Nanobody substitutions against a Priestia GNAT family acetyltransferase

The target is a GNAT family acetyltransferase from Priestia: MNIQTFNAVYSIMEAAFPPSERRTREGQLKLLNHEQYSIKTKENENGDIVAFLASWQFPSFSFIEHIAVSSSCRGQGLGKLLIHDHLQSTNKPTILEVEPCCDDTTERRIRFYENLGFHKNDFPYMQPPLQKGEDFIPLDIMSTPSLLNDSEFSTIKEQLFREVYKLQ

The starting nanobody, numbered sequentially along its chain: QVQLQESGGGLVQAGGSLRLSCAASGSLSSDAIMGWYRQAPGKLRELVAAILSGNLRYYADSVKGRFTISRDNAKNTVYLQMNSLKAEDTAVYYCNALDFYYGTLKVYWGQGTQVTVSS

Predicted structure:
């Protein structure tokens, strides 16, 4: 990924995610060298980056860490395409984090992923912060193609905390 | 309900061109996402190109500048013009449609058409 593409992706990421849910620009740039981490982008016809999906590939599952669509391109199905493409490109379960359902917006987001084949798990989960000084955030884990059992959830959480969030 | 039928595959020499067609029988919504995936032996399906509502088009990096996706709504058909074909483009090509119908995502696949690029 060249620097111009990275700058476009990071700009969308900054607009879409609070500091606790993203890395600093420097931390994010460094991550591009990680073998298990990748970013898929989508461009408009002018070559502008208008969406991205950032994911991790682990031996037993994939993890969608960030997905965002530029405000200029929302409502065209680009989020559906990004996720569907990701699901076709792996034969492993896919995991993501969502805000717990507490209003119409969070309910619609959960339903969006359910329509794409994800299931919301009922395990308590706190996302560790990606930047120093930020707080843990309560989130729900969604998984496809099925719900997780206790053993699967524990294994996934441990790996996310160790590899993605760098907890000891 | 909706059936997707691909045509236009075949054997072609490297540097050549093919045009794939995907005719949809049945009703897709006007904002259905249609596109092309391909699968080489022993590999997973990869998205090649898609056309979304509002004429937004996507191309995989490996085919940008060589492939063009288009749609004829009157014929309910999607096309993939494949130019400057390479051996790496050899795969079964599948038409795909993602359609929301009454709040439920419907996913349709064609049976696939073989594209073989010889060097």
């Amino acid at each position: 990924m060249n620097i111009q593409t990275f700058n476009a992706v990071y700009s969308i990421m900054e607009a879409a995610f609070p500091p606790s849910e993203r890395r600093t620009r420097e931390g994010q740039l460094k991550l591009l060298n990680h073998e298990q981490y990748s970013i898929k982008t989508k461009e408009n016809e002018n070559g502008d980056i208008v969406a991205f999906l950032a994911s991790w590939q682990f031996p037993s599952f994939s993890f969608i860490e960030h997905i965002a669509v530029s405000s200029s391109c929302r409502g065209q199905g680009l989020g559906k395409l990004l996720i569907h493409d990701h699901l076709q490109s792996t034969n492993k379960p896919t995991i993501l984090e969502v805000e717990p359902c507490c209003d119409d917006t969070t309910e619609r987001r959960i339903r969006f992923y359910e329509n794409l084949g994800f299931h919301k798990n009922d395990f308590p989960y706190m996302q560790p912060p990606l930047q120093k000084g930020e707080d843990f955030i309560p989130l729900d884990i969604m998984s496809t193609p099925s719900l997780l059992n206790d053993s699967e959830f524990s294994t996934i959480k441990e790996q996310l905390f160790r590899e993605v969030y760098k907890l000891q | 309900q909706v059936q997707l039928q691909e045509s236009g595959g075949g054997l072609v020499q490297a540097g050549g061109s093919l045009r794939l067609s995907c005719a949809a029988s049945g009703s897709l919504s006007s904002d259905a996402i249609m596109g092309w995936y391909r699968q080489a032996p022993g590999k997973l399906r990869e998205l090649v190109a898609a056309i979304l509502s509002g004429n937004l088009r996507y191309y995989a990096d490996s085919v940008k500048g060589r492939f063009t996706i288009s749609r004829d709504n009157a014929k309910n058909t999607v096309y993939l013009q494949m130019n400057s074909l390479k051996a790496e483009d050899t795969a079964v090509y599948y038409c795909n449609a993602l359609d929301f119908y009454y709040g439920t995502l419907k996913v349709y696949w064609g049976q696939g058409t073989q594209v073989t690029v010889s060097s």

Every structure and binding outcome here comes from computation, and none has been measured.

Trial 1. What does Y58->V do in the binder's CDR2? Result: the modelled interaction gets much stronger, and this design becomes the incumbent. The tyrosine rested against target K42, whereas valine only brushes K42, E43, L78 and L81. Nearby, binder G54 gains a backbone hydrogen bond to target Q76, and binder R57 settles against target E45. Since valine contributes little contact itself, the likely benefit is that removing a bulky ring lets CDR2 seat better.

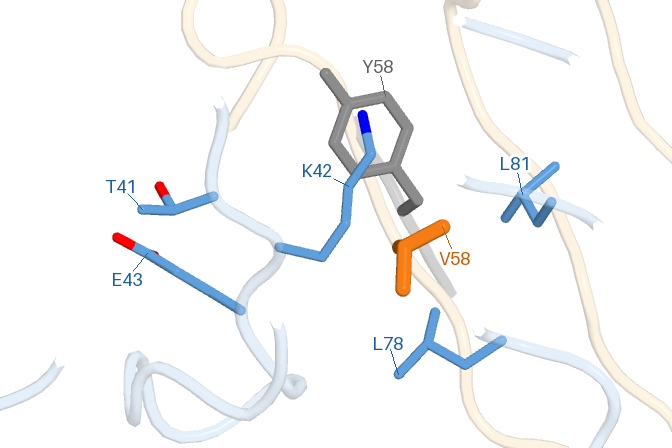
Y58->V, with the old side chain in gray, the new one in orange, and target T41, K42, E43, L78 and L81 in blue. The close-ups each come from a single predicted structure, whose polar contacts are dashed; the discussion ignores those that don't recur across predictions.

Trial 2. How does S53->H, also in CDR2, fare? Result: it is predicted to be tolerated, with no clear change, so the incumbent stays. Serine hydrogen-bonds to the backbone of Q76, in a target loop. Histidine holds that backbone through its own and lies against Q76, but binder G54 loses its bond there, so the changes may cancel.

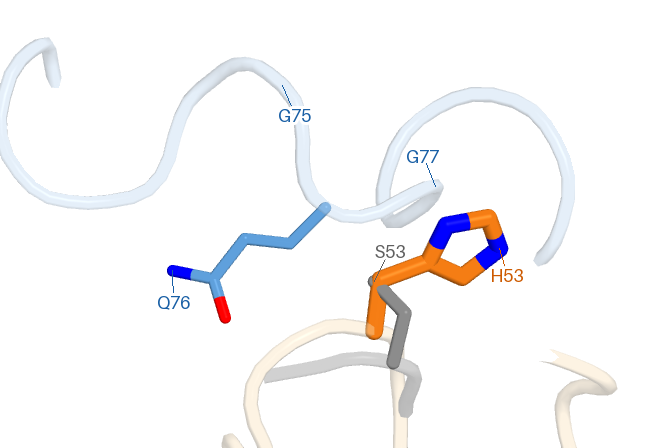
S53->H beside target G75, Q76 and G77.

Trial 3. Does T104->S in CDR3 make a difference? Result: predicted binding is about the same, and the incumbent is kept. Both residues merely graze target N115, which suggests that threonine's extra methyl group does little at the interface.

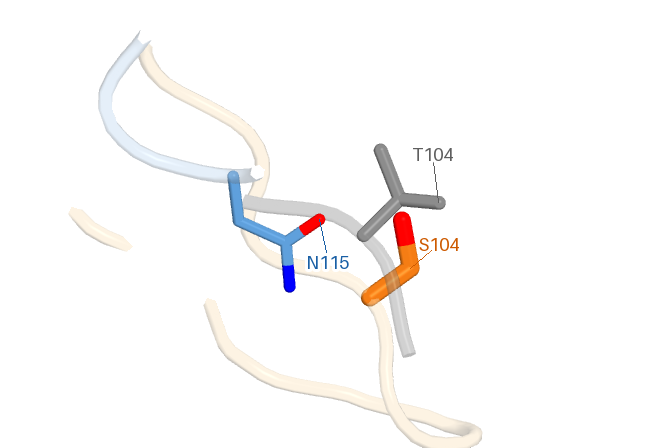
T104->S near target N115.

Trial 4. What follows from N55->G in CDR2? Result: a predicted gain, which is carried forward. Asparagine hardly reached target Q76, while glycine bonds to it through the backbone. Binder Y59 also gains a backbone-to-backbone hydrogen bond with E43 on a target strand, and binder V58 closes onto target L78. Glycine allows backbone angles that other residues find costly, which may help the loop turn around Q76.

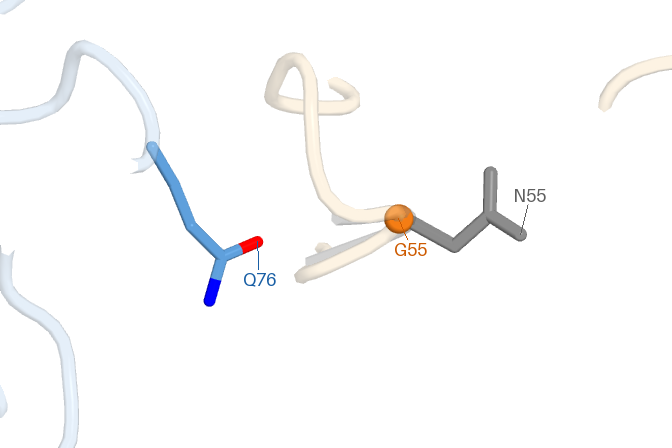
N55->G with target Q76.

Trial 5. And next door, what about G54->D? Result: the variant is predicted to bind worse and is dropped. Aspartate contacts and hydrogen-bonds to target Q76, replacing glycine's backbone bond. However, binder S53 loses its bonds to Q76, and binder L52 leaves target L81. A side chain here seems to disturb the neighbors more than its own contact repays.

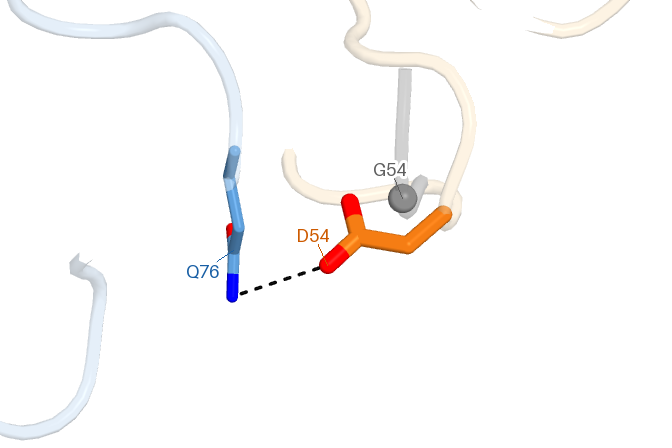
G54->D with target Q76.

Trial 6. What happens with A50->I/G103->T, in CDR2 and CDR3? Result: a large predicted loss, so neither substitution is kept. In the incumbent, A50 sits against target L81 and the G103 backbone bonds to target N115. The variant cannot be placed reliably on the target, leaving its contacts unknown. Crowding by the larger, branched side chains is plausible, but neither can be singled out.

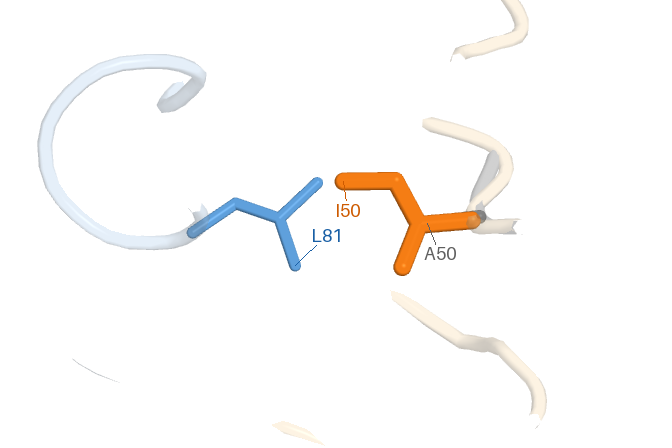
A50->I near target L81, with the variant laid onto the earlier design's pose.

Trial 7. How does CDR2 respond to L52->Q? Result: the modelled interaction gets much weaker, and leucine stays. It lies against target Q76, L78 and L81. Glutamine adds a hydrogen bond to the Q76 backbone but gives up L81, while binder S53 loses its bonds to Q76. A polar amide is probably a poor partner for the two leucines on the target helix.

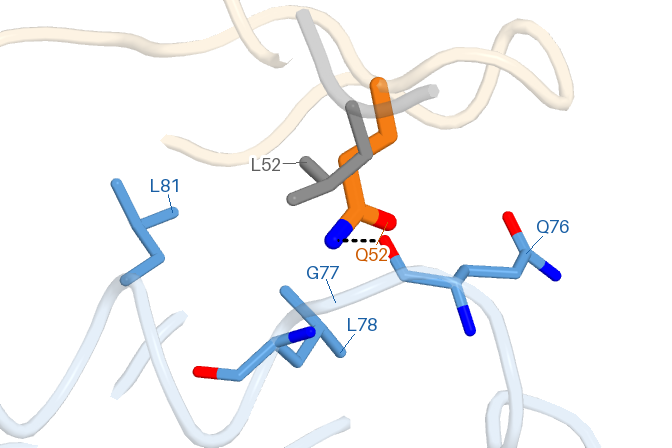
L52->Q among target Q76, G77, L78 and L81.

Trial 8. What is the effect of F100->L in CDR3? Result: the predicted effect is neutral, leaving the incumbent in place. Phenylalanine leans on target K80, whereas leucine only skims K80 and N115. The ring's contact with the lysine appears to be worth little.

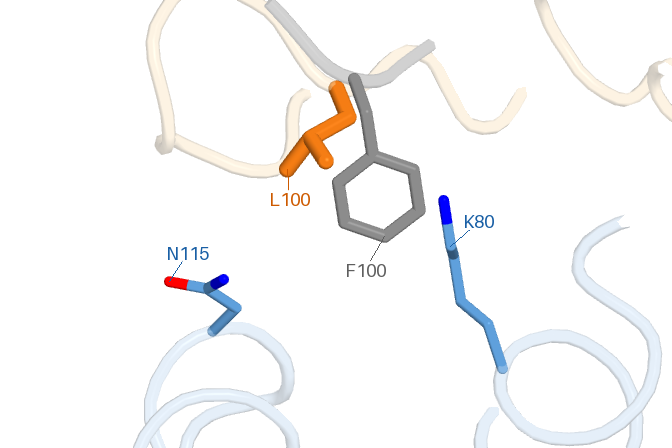
F100->L near target K80 and N115.

Trial 9. Back in CDR2, what does L52->I do? Result: it is predicted to be damaging and is not retained. Isoleucine keeps target L78 but loses Q76 and L81, and binder G54, G55 and L56 all lose their backbone bonds to Q76. Hydrophobicity alone seems insufficient, since branching closer to the backbone may shift the whole turn.

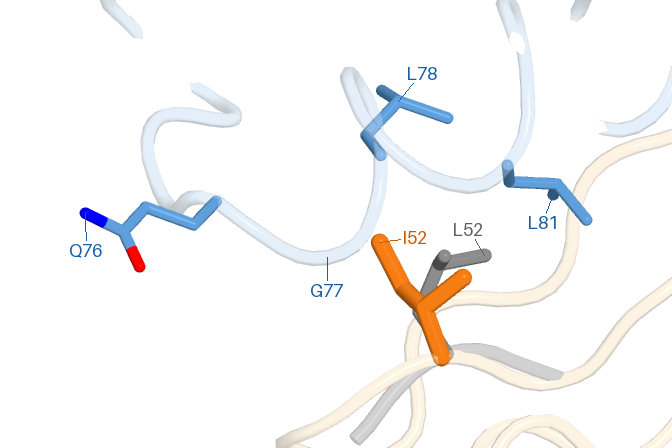
L52->I among target Q76, G77, L78 and L81.

Trial 10. Where does L98->G in CDR3 lead? Result: the design is predicted to bind far worse, so the incumbent stands. Leucine covers L81 and H84 on the target helix. No dependable bound arrangement emerges with glycine, but deleting the side chain would plausibly leave a gap and loosen CDR3.

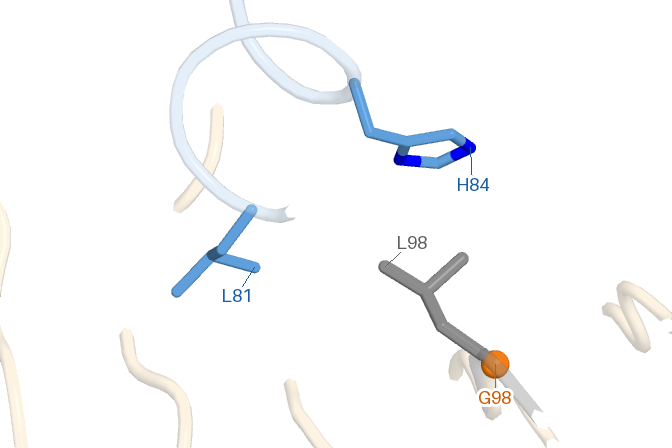
L98->G near target L81 and H84, with the variant laid onto the earlier design's pose.

Trial 11. What comes of I33->R/Y59->R, in CDR1 and CDR2? Result: the predicted effect is strongly negative, and both are discarded. Binder I33 had rested on target G77, while Y59 lay against target E45 and bonded to the E43 backbone. Arginine might seem suited to those glutamates, but the variant's placement is too uncertain to show any pairing or explain the loss. Either substitution, or both, could be responsible.

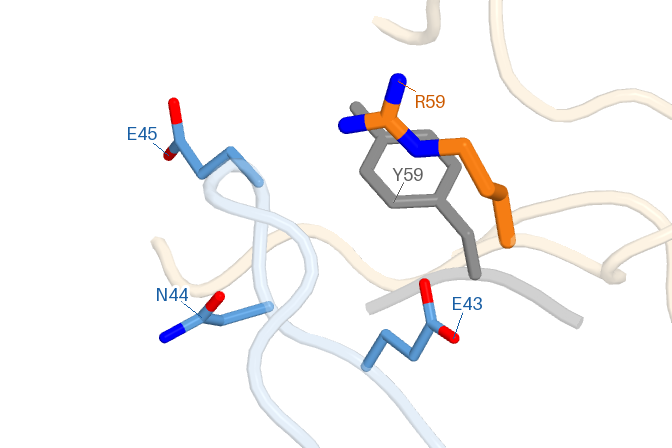
Y59->R near target E43, N44 and E45.

Trial 12. How does N96->L, at the base of CDR3, turn out? Result: a large predicted loss, so asparagine remains. Leucine makes fuller contact with target H84, which asparagine scarcely reached. Binder Y37 gains a hydrogen bond to target D85, but binder L47 loses its bond to D85 and its contact with target K42, and binder V58 leaves target L78. The added bulk may shift the framework, though these mixed changes do not clearly explain so large a drop.

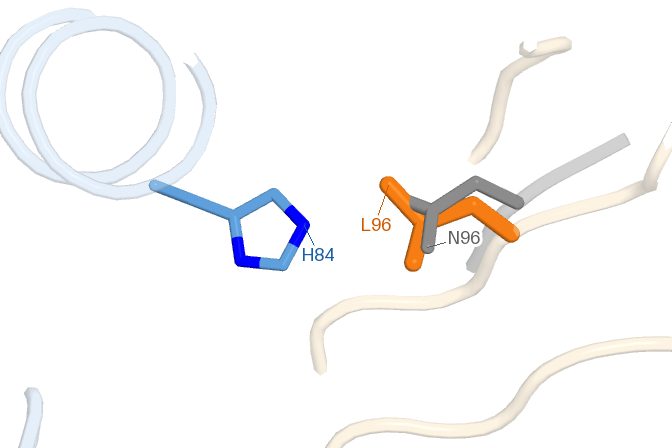
N96->L beside target H84.

Trial 13. What does G103->I do in CDR3? Result: the modelled interaction gets weaker, and glycine is kept. The backbone hydrogen bond to target N115 gives way to a glancing touch. New contacts from binder I33 to target L81 and binder F100 to target L116 do not compensate. Glycine probably lets the backbone approach N115, a reading that also fits trial 6.

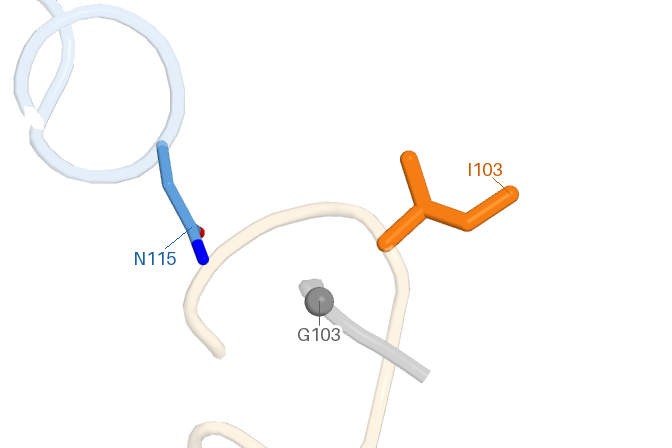
G103->I beside target N115.

Trial 14. How does the CDR2 pair G54->N/R57->L fare? Result: it is predicted to be very damaging, and the incumbent is unchanged. Asparagine contacts and bonds to target Q76, much as aspartate did. Leucine forfeits arginine's salt bridge to target E45 and only grazes E43, while binder L52 again loses target L81. Both the missing charge pair and a disturbed turn may contribute, in unknown shares.

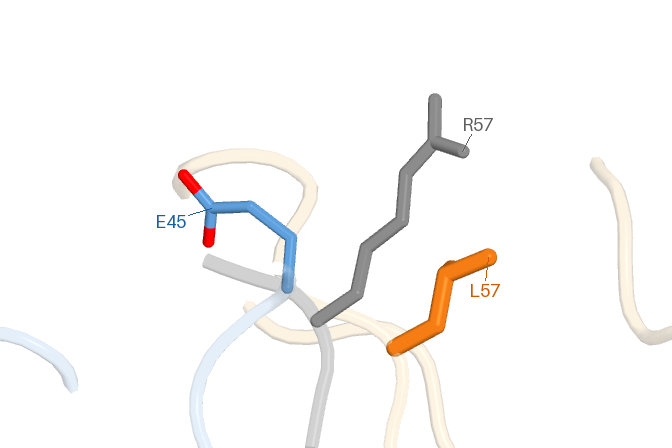
R57->L near target E45.

Trial 15. What happens with F100->E/Y102->G in CDR3? Result: the pair is predicted to be advantageous and joins the incumbent. Glutamate forms a salt bridge with target K80, where phenylalanine only rested, and binder L98 also gains contact with K80. Position 102 makes no consistent target contact as either residue. The charge pair is an appealing explanation, but glycine could also help by reshaping the loop, and neither substitution is tested alone.

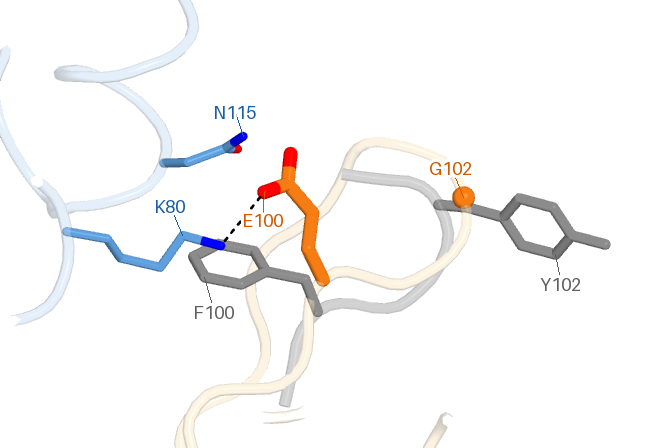
F100->E/Y102->G with target K80 and N115.

The best design overall carries N55->G/Y58->V/F100->E/Y102->G. It is predicted to bind far better than the start, and its interface is modelled with confidence.

Its sequence: QVQLQESGGGLVQAGGSLRLSCAASGSLSSDAIMGWYRQAPGKLRELVAAILSGGLRVYADSVKGRFTISRDNAKNTVYLQMNSLKAEDTAVYYCNALDEYGGTLKVYWGQGTQVTVSS

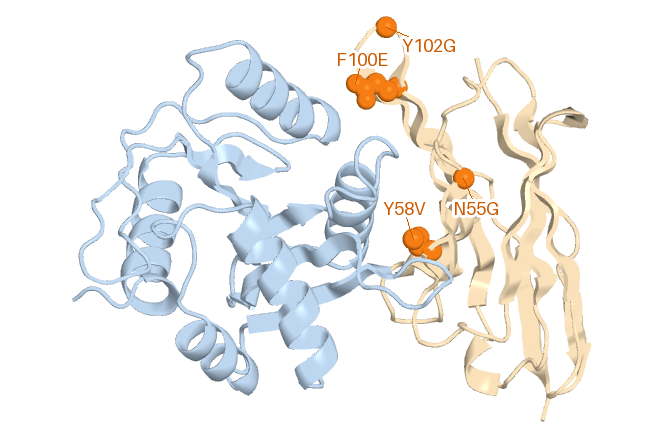
The whole final complex, with the target in pale blue, the binder in pale orange, and side chains that differ from the start as orange spheres.

What does this target want from a binder? Along the target helix bearing L78, L81 and H84, the predictions favor well-fitted hydrophobic side chains, especially leucine at binder positions 52 and 98. Binder A50 and framework residues Y37, L44, L47 and W109 extend that coverage, although none is varied alone.

At target Q76, the predictions favor backbone hydrogen bonds from a compact CDR2 turn, with glycine at binder positions 54 and 55 and valine in place of tyrosine nearby at 58. Glycine is likewise preferred at binder position 103, against target N115. The favored design also pairs charges: binder R57 with target E45, K64 with target E43, and E100, introduced together with G102, with target K80.

Binder positions 53 and 104 tolerate the substitutions tried. The predictions argue against adding side chains at 54 or 103, changing the shape or polarity of L52, stripping L98, or putting leucine at 96. They also disfavor I50, R33, R59 and L57, though only as members of pairs. A new contact at the substituted residue can still come with a predicted loss when other binder residues lose their backbone hydrogen bonds.